User: The target is a four helix bundle protein from Chitinophaga.

Target sequence: MHLSLTYQLKILSYLRESLQQQYLRTEQDRKEFRNILLKTCVTLAYCSGMCQNTHVKGVLKKEMTAIFKIYQTTSTENDTYLLKQKGYILGSINASVTIVKTFEEVLEEVS

Starting antibody Fv: VH: QVQLQESGPGLVKPSETLSLTCSISGVSINSILLSWIRQSPGKGLEWIGYILIGKPPRYNPSLKSRLTISVDTSKNQFSLKITSVTAADTAVYYCASDSHSKHDGFAYWGQGTPVTVSS VL: EIVLTQSPATLSVSPGGRASLSCRASQSVSRKLSWYQQKPGQAPRLVIYGASKLGTDISPRFSGSRSGTDFNLTISRMQSGDFAVYFCQQDDIETITFGQGTKLEIK

Computed backbone of the complex, before any changes:
Amino acid sequence: MHLSLTYQLKILSYLRESLQQQYLRTEQDRKEFRNILLKTCVTLAYCSGMCQNTHVKGVLKKEMTAIFKIYQTTSTENDTYLLKQKGYILGSINASVTIVKTFEEVLEEVS
Amino acid sequence: QVQLQESGPGLVKPSETLSLTCSISGVSINSILLSWIRQSPGKGLEWIGYILIGKPPRYNPSLKSRLTISVDTSKNQFSLKITSVTAADTAVYYCASDSHSKHDGFAYWGQGTPVTVSS
Amino acid sequence: EIVLTQSPATLSVSPGGRASLSCRASQSVSRKLSWYQQKPGQAPRLVIYGASKLGTDISPRFSGSRSGTDFNLTISRMQSGDFAVYFCQQDDIETITFGQGTKLEIK
């Protein structure tokens, strides 16, 4: 799949919206929450792979790793704990979008 | 060669629903951003909404309550419906797409189809 | 909502001259600005994407630049085919907006 970095950022924005709507009221909600986290990690990995700036790549990998650790807890932690992580995950997505938007433009200007 | 072509009725009565279809050829719609854009007489371009296949549409907030964008992947087509139209919806309607998600911006445009809302 | 304000509304330039068109964003849109050329009876044509990159088959007489929230399109050595209306467009990842246009006409 040959997708632009802009496309990946749009995917992140859709995942952010889906996460905002998640309240973990059913087992299906829990499955969707897990799926949102996993897809977010995959999308961040794509973004990291497309960026040339090492600092940006490092930040994206750090955010991906943090979200993946939360994803791993979804099999053992209760819904109250997972809902408390929601704000952190949203913040992580926002920080990732911001750093890519900021440094992607800088990289284009250098090249 | 990517080609986009709008089709639909050129005249729509007030309060009715405007329906347009964009046919795409030369590329699969699975990995491109597809957008509707209109241009009213004497005004600039106005973005209506876009869709990425497999994602919910995104709409211009000022029009959102009246809009539906949908896709038929088997026909390589996407569609626009605007409900409760008024004279303000009179415009030339374009469909547009990016360059197979490779570059920013709309690299491909249809020829445009004029729509008049009139009694 | 991000508003793109283009200036001037109309610009008169002699053939062979140089045109400079401005697009100012109401908020930071540090990326994703495109420029389109539209001739009468035609769909818009992408001339610049990513603030400064040339569209397909676009003459290098066209160039784009950014300084903060100010974006410029420059056309050197104006030819008859360059006289048209020009629009800027931004994508803030969720919504898209267009500037109101600058008409570039023969002086």
């Amino acid at each position: 799949m040959h997708l632009s970095l802009t496309y990946q950022l749009k995917i992140l924005s859709y995942l952010r919206e889906s996460l905002q709507q998640q309240y973990l009221r059913t087992e299906q909600d829990r499955k969707e929450f897990r799926n949102i986290l996993l897809k977010t990690c995959v999308t961040l990995a794509y973004c990291s792979g497309m960026c040339q700036n090492t600092h940006v790549k490092g930040v994206l990998k750090k955010e991906m790793t943090a979200i993946f650790k939360i994803y791993q807890t979804t099999s053992t932690e209760n819904d109250t704990y997972l809902l408390k992580q929601k704000g952190y995950i949203l913040g992580s997505i926002n920080a990732s979008v911001t750093i890519v938007k900021t440094f992607e433009e800088v990289l284009e200007e250098v090249s | 060669q990517v080609q986009l072509q709008e089709s639909g009725p050129g005249l729509v009565k007030p309060s009715e629903t405007l329906s347009l279809t964009c046919s795409i050829s030369g590329v699969s719609i699975n990995s491109i951003l597809l957008s509707w854009i209109r241009q009213s007489p004497g005004k600039g371009l106005e973005w209506i909404g876009y869709i990425l296949i497999g994602k919910p549409p995104r709409y211009n907030p000022s029009l959102k309550s009246r809009l539906t964008i949908s896709v038929d992947t088997s026909k390589n087509q996407f569609s626009l419906k605007i409900t409760s139209v008024t004279a303000a919806d009179t415009a030339v309607y374009y469909c547009a797409s990016d360059s197979h998600s490779k570059h920013d911006g709309f690299a491909y445009w249809g020829q445009g189809t004029p729509v008049t809302v009139s009694s | 909502e991000i508003v793109l304000t283009q200036s001037p509304a109309t610009l008169s330039v002699s053939p062979g001259g140089r045109a400079s068109l401005s697009c100012r964003a109401s908020q930071s849109v540090s990326r994703k600005l495109s420029w389109y050329q539209q001739k009468p009876g035609q769909a818009p044509r992408l001339v610049i994407y990513g603030a400064s990159k040339l569209g397909t088959d676009i003459s290098p007489r066209f160039s784009g630049s950014r300084s903060g929230t100010d974006f410029n399109l420059t056309i050197s050595r104006m030819q008859s085919g360059d006289f048209a209306v020009y629009f800027c467009q931004q994508d803030d990842i969720e919504t898209i907006t267009f500037g109101q246009g600058t008409k570039l006409e023969i002086k």

Reply: All structures and outcomes discussed here are model predictions, and none comes from an experiment.

User: Numbering each chain sequentially, what does VH K102R + VL R31H do in the first round?

Reply: The pair is predicted to be tolerated, with no real change in rank. VL Arg31, in CDR-L1, hydrogen-bonds to the target's Thr6 and Val100 backbone and lies against Glu104 and Glu105. The shorter histidine only grazes Thr6 and Leu9, and VH Arg102 adds just faint contact. A new hydrogen bond from VL Glu94 to target Ser13 may compensate. The parent sequence, the best so far, stays.

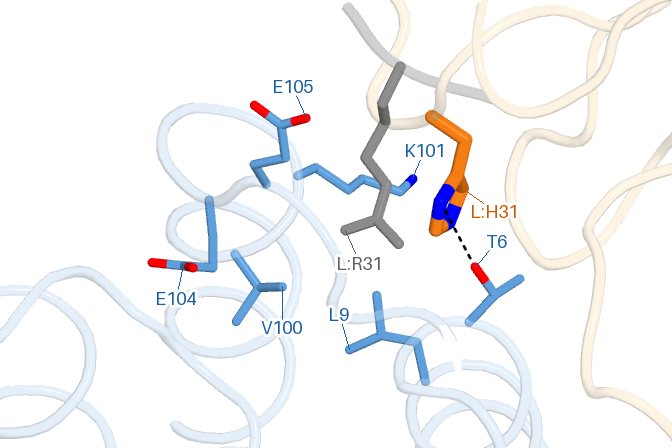
VL R31H near target Thr6, Glu104 and Glu105, with old side chains gray, new ones orange and target residues blue. Each close-up shows one of several predicted models, with close polar atoms joined by dashes; the text follows the consensus of the predictions, so the two can differ.

User: What about VH K55V + R58I?

Reply: That ranks far lower, with no reliable binding pose. Both CDR-H2 residues rest on target Tyr14 in the parent, and Arg58 also hydrogen-bonds to Ser13 and forms a salt bridge with Glu17. Isoleucine can make neither polar interaction, a plausible cause, though the mutations are not separated.

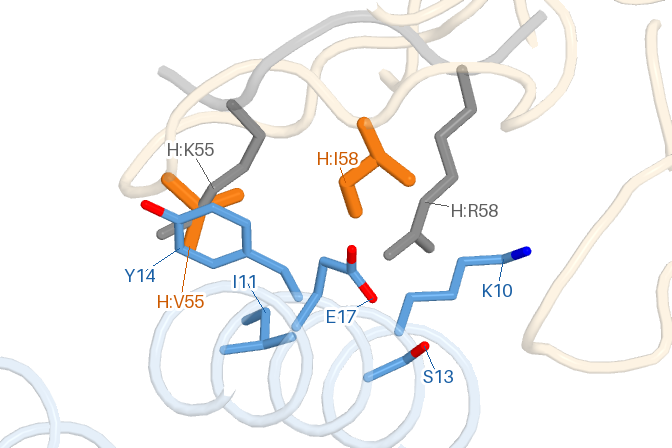
VH K55V + R58I near target Ser13, Tyr14 and Glu17.

User: And VH R58Y + VL R31Q?

Reply: A large predicted loss, and the complex becomes uncertain. Both replacements can hydrogen-bond, but neither keeps the positive charge that suits target Glu17 at one site and Glu104 and Glu105 at the other.

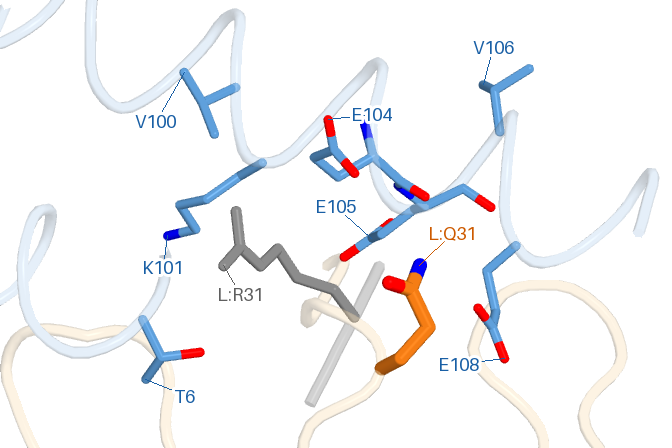
VL R31Q near target Thr6, Glu104 and Glu105.

User: How does VL G50H + D91S fare?

Reply: It is predicted to be very damaging, leaving no dependable pose. VL Gly50 only brushes target Glu108, whereas Asp91 in CDR-L3 pairs with target Lys10. Losing that salt bridge is the likelier problem, since serine cannot balance the lysine's charge.

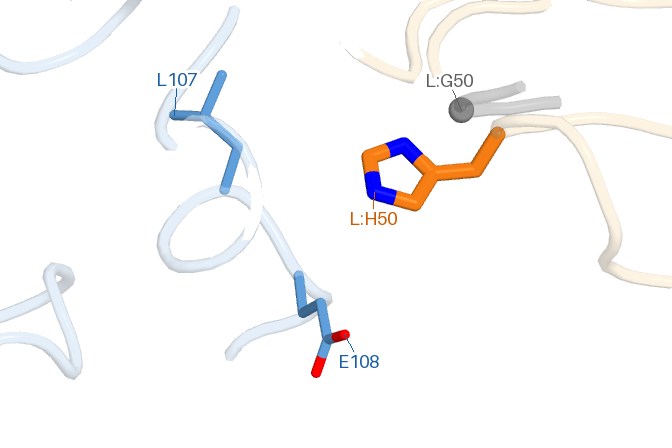
VL G50H beside target Leu107 and Glu108.

User: What happens with VH Y50D + VL K32Q + VL D92Q?

Reply: The predicted effect is strongly negative, and the antibody cannot be placed with confidence. VH Tyr50 both hydrogen-bonds to target Lys10 and lies against it; aspartate offers a complementary charge but lacks the ring and the reach. VL Lys32's contact with target Thr6 and Asp92's slight one with Lys101 are also at stake, so blame is hard to assign.

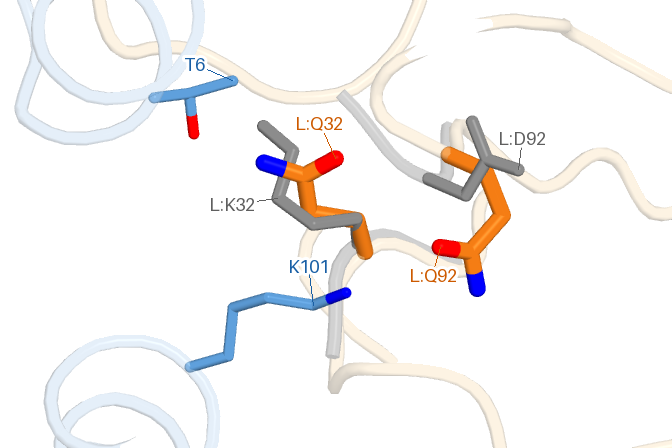
VL K32Q + D92Q near target Thr6 and Lys101, with the variant laid onto the parent's pose.

User: And VH L52A + VL R31P + VL D92N?

Reply: This ranks much lower and yields no trustworthy complex. VH Leu52 nestles against target Tyr7, Lys10 and Tyr14, a surface alanine is probably too small to cover. Proline also removes VL Arg31's hydrogen-bonding side chain and may distort CDR-L1.

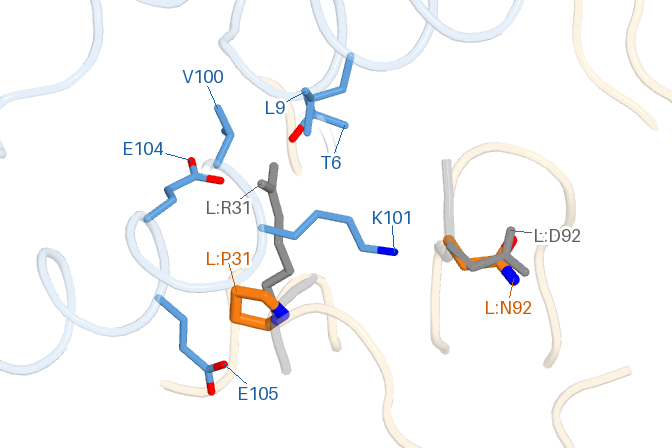
VL R31P + D92N near target Thr6, Lys101 and Glu105, overlaid on the parent's pose.

User: What about VH L52Q + VL R31V + VL K53Y?

Reply: The predicted loss is large, with the pose unresolved. Glutamine puts a polar amide where VH Leu52 meets the target's tyrosines. The VL mutations remove positive charges near target Glu104, Glu105 and Glu108. Either change could contribute.

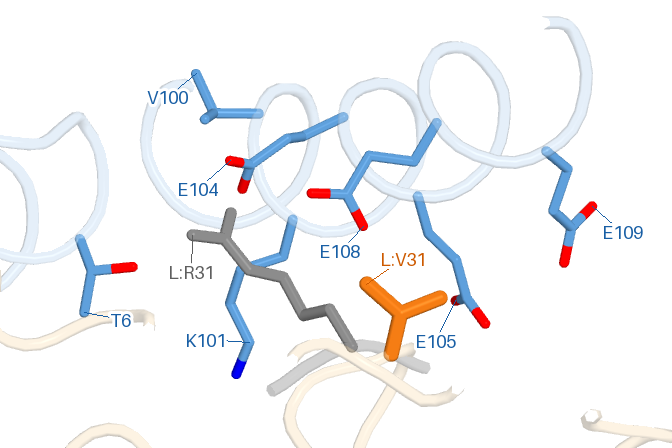
VL R31V near target Thr6, Glu104 and Glu105, superimposed on the parent's pose.

User: How about VL S30K + R31H?

Reply: It ranks far below the parent sequence, without a convincing pose. VL Ser30 lightly touches target Lys101, Thr102 and Glu105. Since His31 is tolerated in the first round, suspicion falls on Lys30, which may crowd or repel target Lys101, though it is not tested alone.

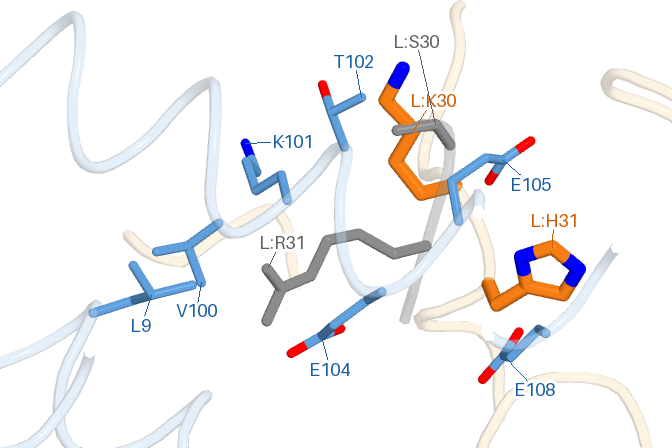
VL S30K + R31H near target Lys101, Thr102 and Glu105.

User: What does VH Y50Q + VL K32Y + VL I93Q do?

Reply: The predicted effect is sharply negative, and no pose is credible. VH Tyr50's ring is removed from beside target Lys10, and a bulky ring replaces VL Lys32 at Thr6. VL Ile93, which leans on target Leu9 and bonds to Lys10 through its backbone, becomes polar, probably a poor match for that leucine.

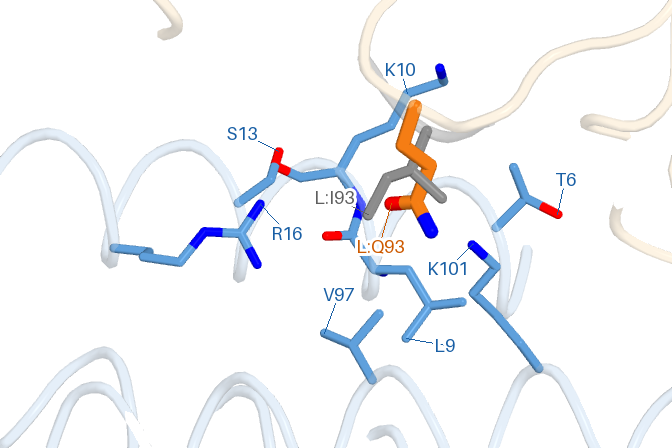
VL I93Q near target Leu9 and Lys10, with the variant placed on the parent's pose.

User: And VH L33I + Y50N?

Reply: These are predicted to be highly damaging, with the binding mode left uncertain. Both original residues flank target Lys10. Isoleucine branches differently and asparagine is much shorter than tyrosine, so the enclosure around the lysine may loosen.

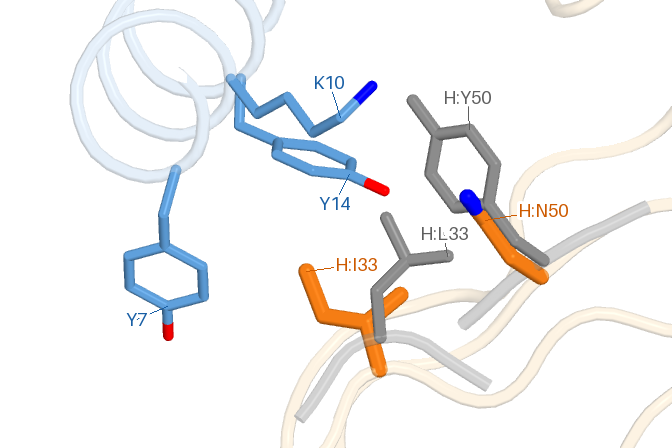
VH L33I + Y50N near target Tyr7, Lys10 and Tyr14, overlaid on the parent's pose.

User: What about VH R58K + VL I93E?

Reply: A large predicted loss, with no reliable placement. Lysine keeps the charge but may not bridge target Ser13 and Glu17 as arginine's broad guanidinium does. Glutamate puts a charge against hydrophobic target Leu9, which could equally explain the result.

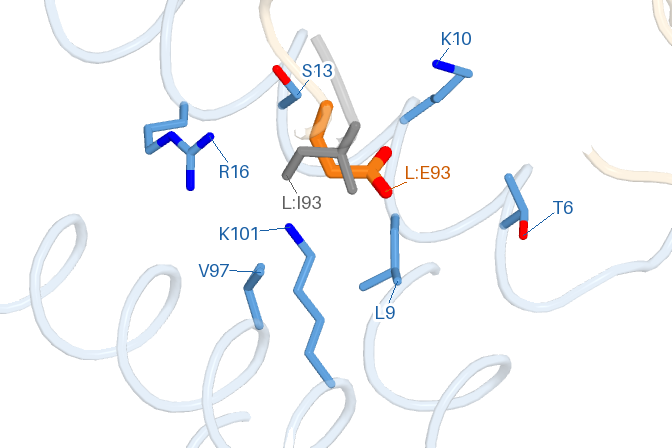
VL I93E near target Leu9, Lys10 and Ser13.

User: How does VH K55F + VL K32N fare?

Reply: It ranks about level, so the parent stays. VH Phe55 keeps the contact with target Tyr14 and adds Ile11, suggesting that this position needs no charge. VL Asn32 largely lets go of target Thr6, while VL Asp92 gains a salt bridge to Lys101 and Glu94 a hydrogen bond to Ser13. These changes may cancel.

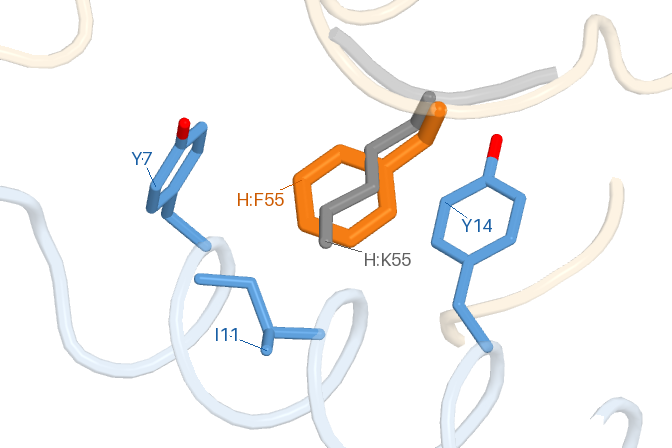
VH K55F near target Ile11 and Tyr14.

User: And VH S101K + K102I?

Reply: They are predicted to be tolerated but bring no gain. VH Ser101, in CDR-H3, touches target Leu3 and makes backbone hydrogen bonds with Ser4. Neither new residue holds a steady contact, the pose shifts, and VH His103 settles against Ser4. This loop tip seems adaptable.

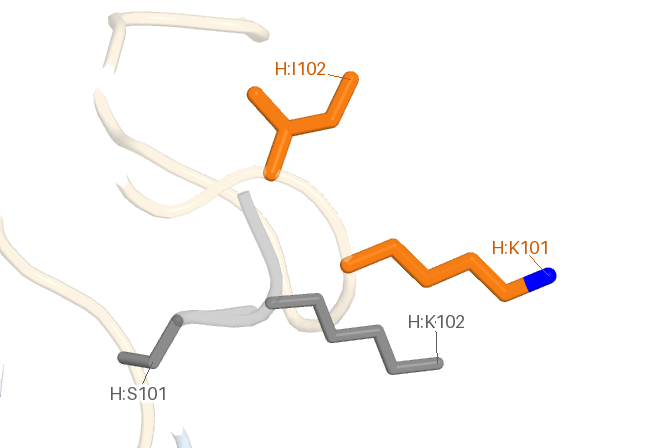
VH S101K + K102I, with the old binder laid onto the new pose and no target residue near enough to draw.

User: What about VH S101G + VL G50L + VL E94S?

Reply: The predicted effect is neutral, and the parent stays. VH Gly101 keeps the backbone bonds to target Ser4, and VL Leu50 makes no lasting contact. VL Ser94 gives up the salt bridge to target Arg16 but also removes a negative charge near Glu17. VL Lys32 gains a salt bridge to target Glu104, perhaps evening the balance.

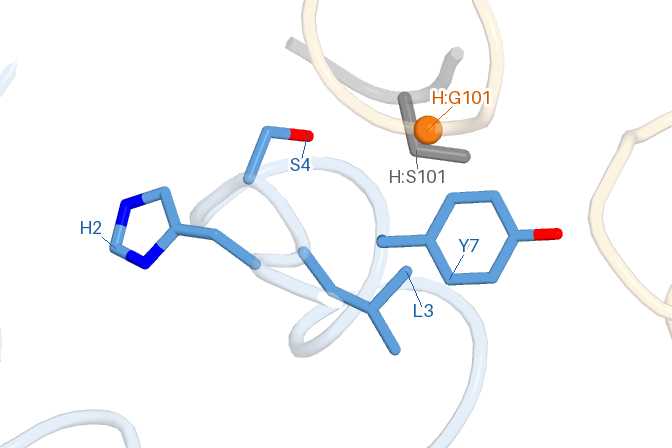
VH S101G near target Leu3 and Ser4.

User: What does VH H103K + VL I93V do?

Reply: This is a predicted gain and becomes the parent sequence. VL Val93 keeps the Leu9 contact and the backbone bond to Lys10, and now also sits against target Lys10 and Lys101. Its neighbors Asp92 and Glu94 gain hydrogen bonds to target Lys101 and Ser13, while VH Ser101 leaves Leu3. The smaller hydrophobic residue may seat CDR-L3 more closely. VH 103 has no steady contact before or after, but an indirect contribution remains possible.

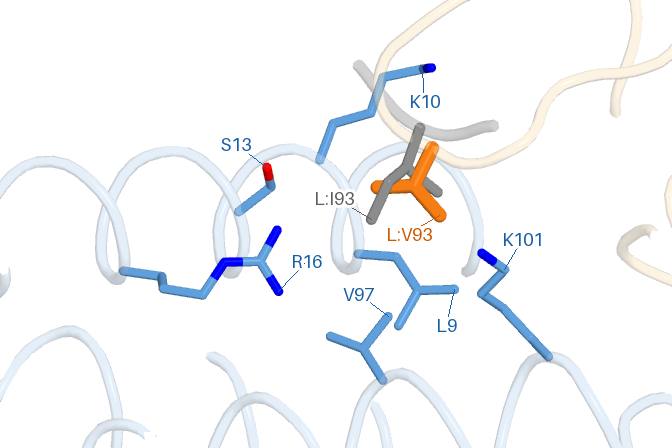
VL I93V near target Leu9, Lys10 and Lys101.

User: And VH I53L + VH P56T + VL E94D on that parent?

Reply: It ranks higher, and these mutations are carried forward too. VH Leu53 reaches target Leu3 and Tyr7, where isoleucine has no steady contact. VH Thr56 stays on target Tyr14 but loses the backbone hydrogen bond. The shorter VL Asp94 keeps target Ser13 and Arg16 without the close like charge at Glu17.

The pose shifts, bringing VH Pro57 onto target Tyr14 and VH Lys64 into a salt bridge with Glu17. Lost are VH Lys55's contact with Tyr14 and the hydrogen bonds from VH Asp104 to Thr6 and VL Val93 to Lys10. Added hydrophobic contact and reduced repulsion plausibly help, but no mutation is isolated.

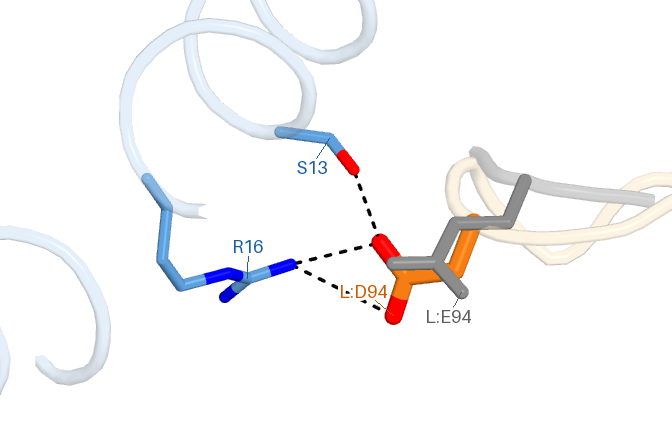
VL E94D near target Ser13 and Arg16.

User: How about VH I32V + P57I?

Reply: The rank is essentially unchanged, so the parent stays. VH 32 only skims target Tyr7 either way, and Ile57 touches Tyr14 less than proline does. VL Arg31 moves from target Glu108 to Glu105, and some CDR-L3 contacts with Lys10 and Lys101 fade. The contacts do not explain why this costs so little.

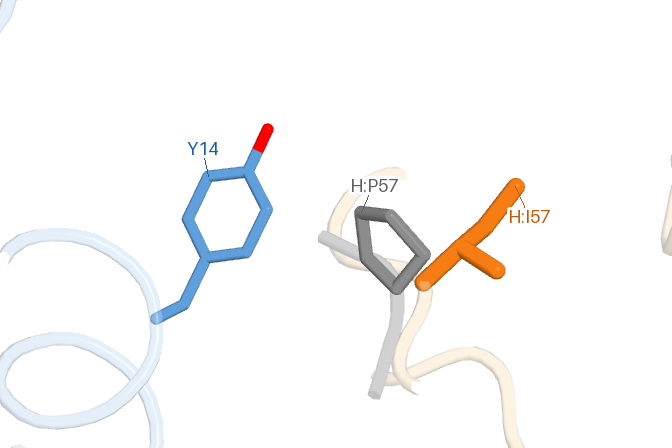
VH P57I beside target Tyr14.

User: Which design is best overall, and what does this target want?

Reply: The best carries VH I53L + P56T + H103K and VL I93V + E94D. It ranks far higher than the start, with moderate confidence in the predicted interface.

Final sequence: VH: QVQLQESGPGLVKPSETLSLTCSISGVSINSILLSWIRQSPGKGLEWIGYILLGKTPRYNPSLKSRLTISVDTSKNQFSLKITSVTAADTAVYYCASDSHSKKDGFAYWGQGTPVTVSS VL: EIVLTQSPATLSVSPGGRASLSCRASQSVSRKLSWYQQKPGQAPRLVIYGASKLGTDISPRFSGSRSGTDFNLTISRMQSGDFAVYFCQQDDVDTITFGQGTKLEIK

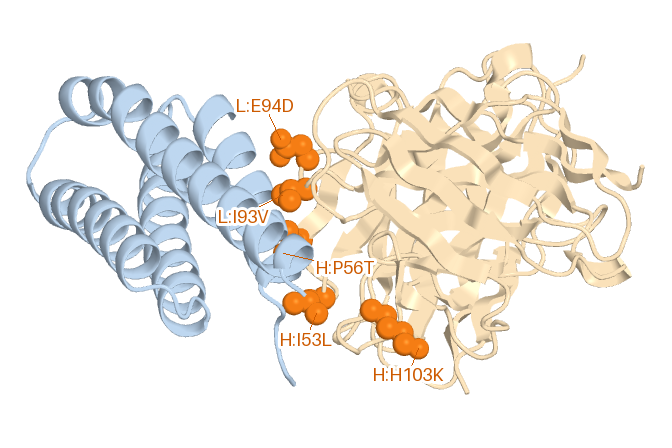
The final complex, with the target pale blue, the binder pale orange and mutated side chains as orange spheres.

The predictions favor surrounding target Lys10 with an acid at VL 91 and hydrophobic residues at VH 33, VH 52 and VL 93, where compact valine suits Leu9 and Lys101. They favor leucines at VH 52 and 53 for target Tyr7, with Thr56 and Pro57 against Tyr14. VH Arg58 and Lys64 match target Glu17, while a short acid at VL 94 serves Ser13 and Arg16. VL Arg31, Lys32, Lys53 and Arg66 complement the target's acidic Glu104, Glu105, Glu108 and Glu109. The CDR-H3 tip appears more permissive.

Because mutations come in groups, the cautions are inferences. The predictions argue against replacing VH Arg58, VL Asp91 or VH Tyr50, although that tyrosine has no clear contact in the final pose. They also disfavor lysine at VL 30, a small or polar residue at VH 52, and a polar or charged one at VL 93.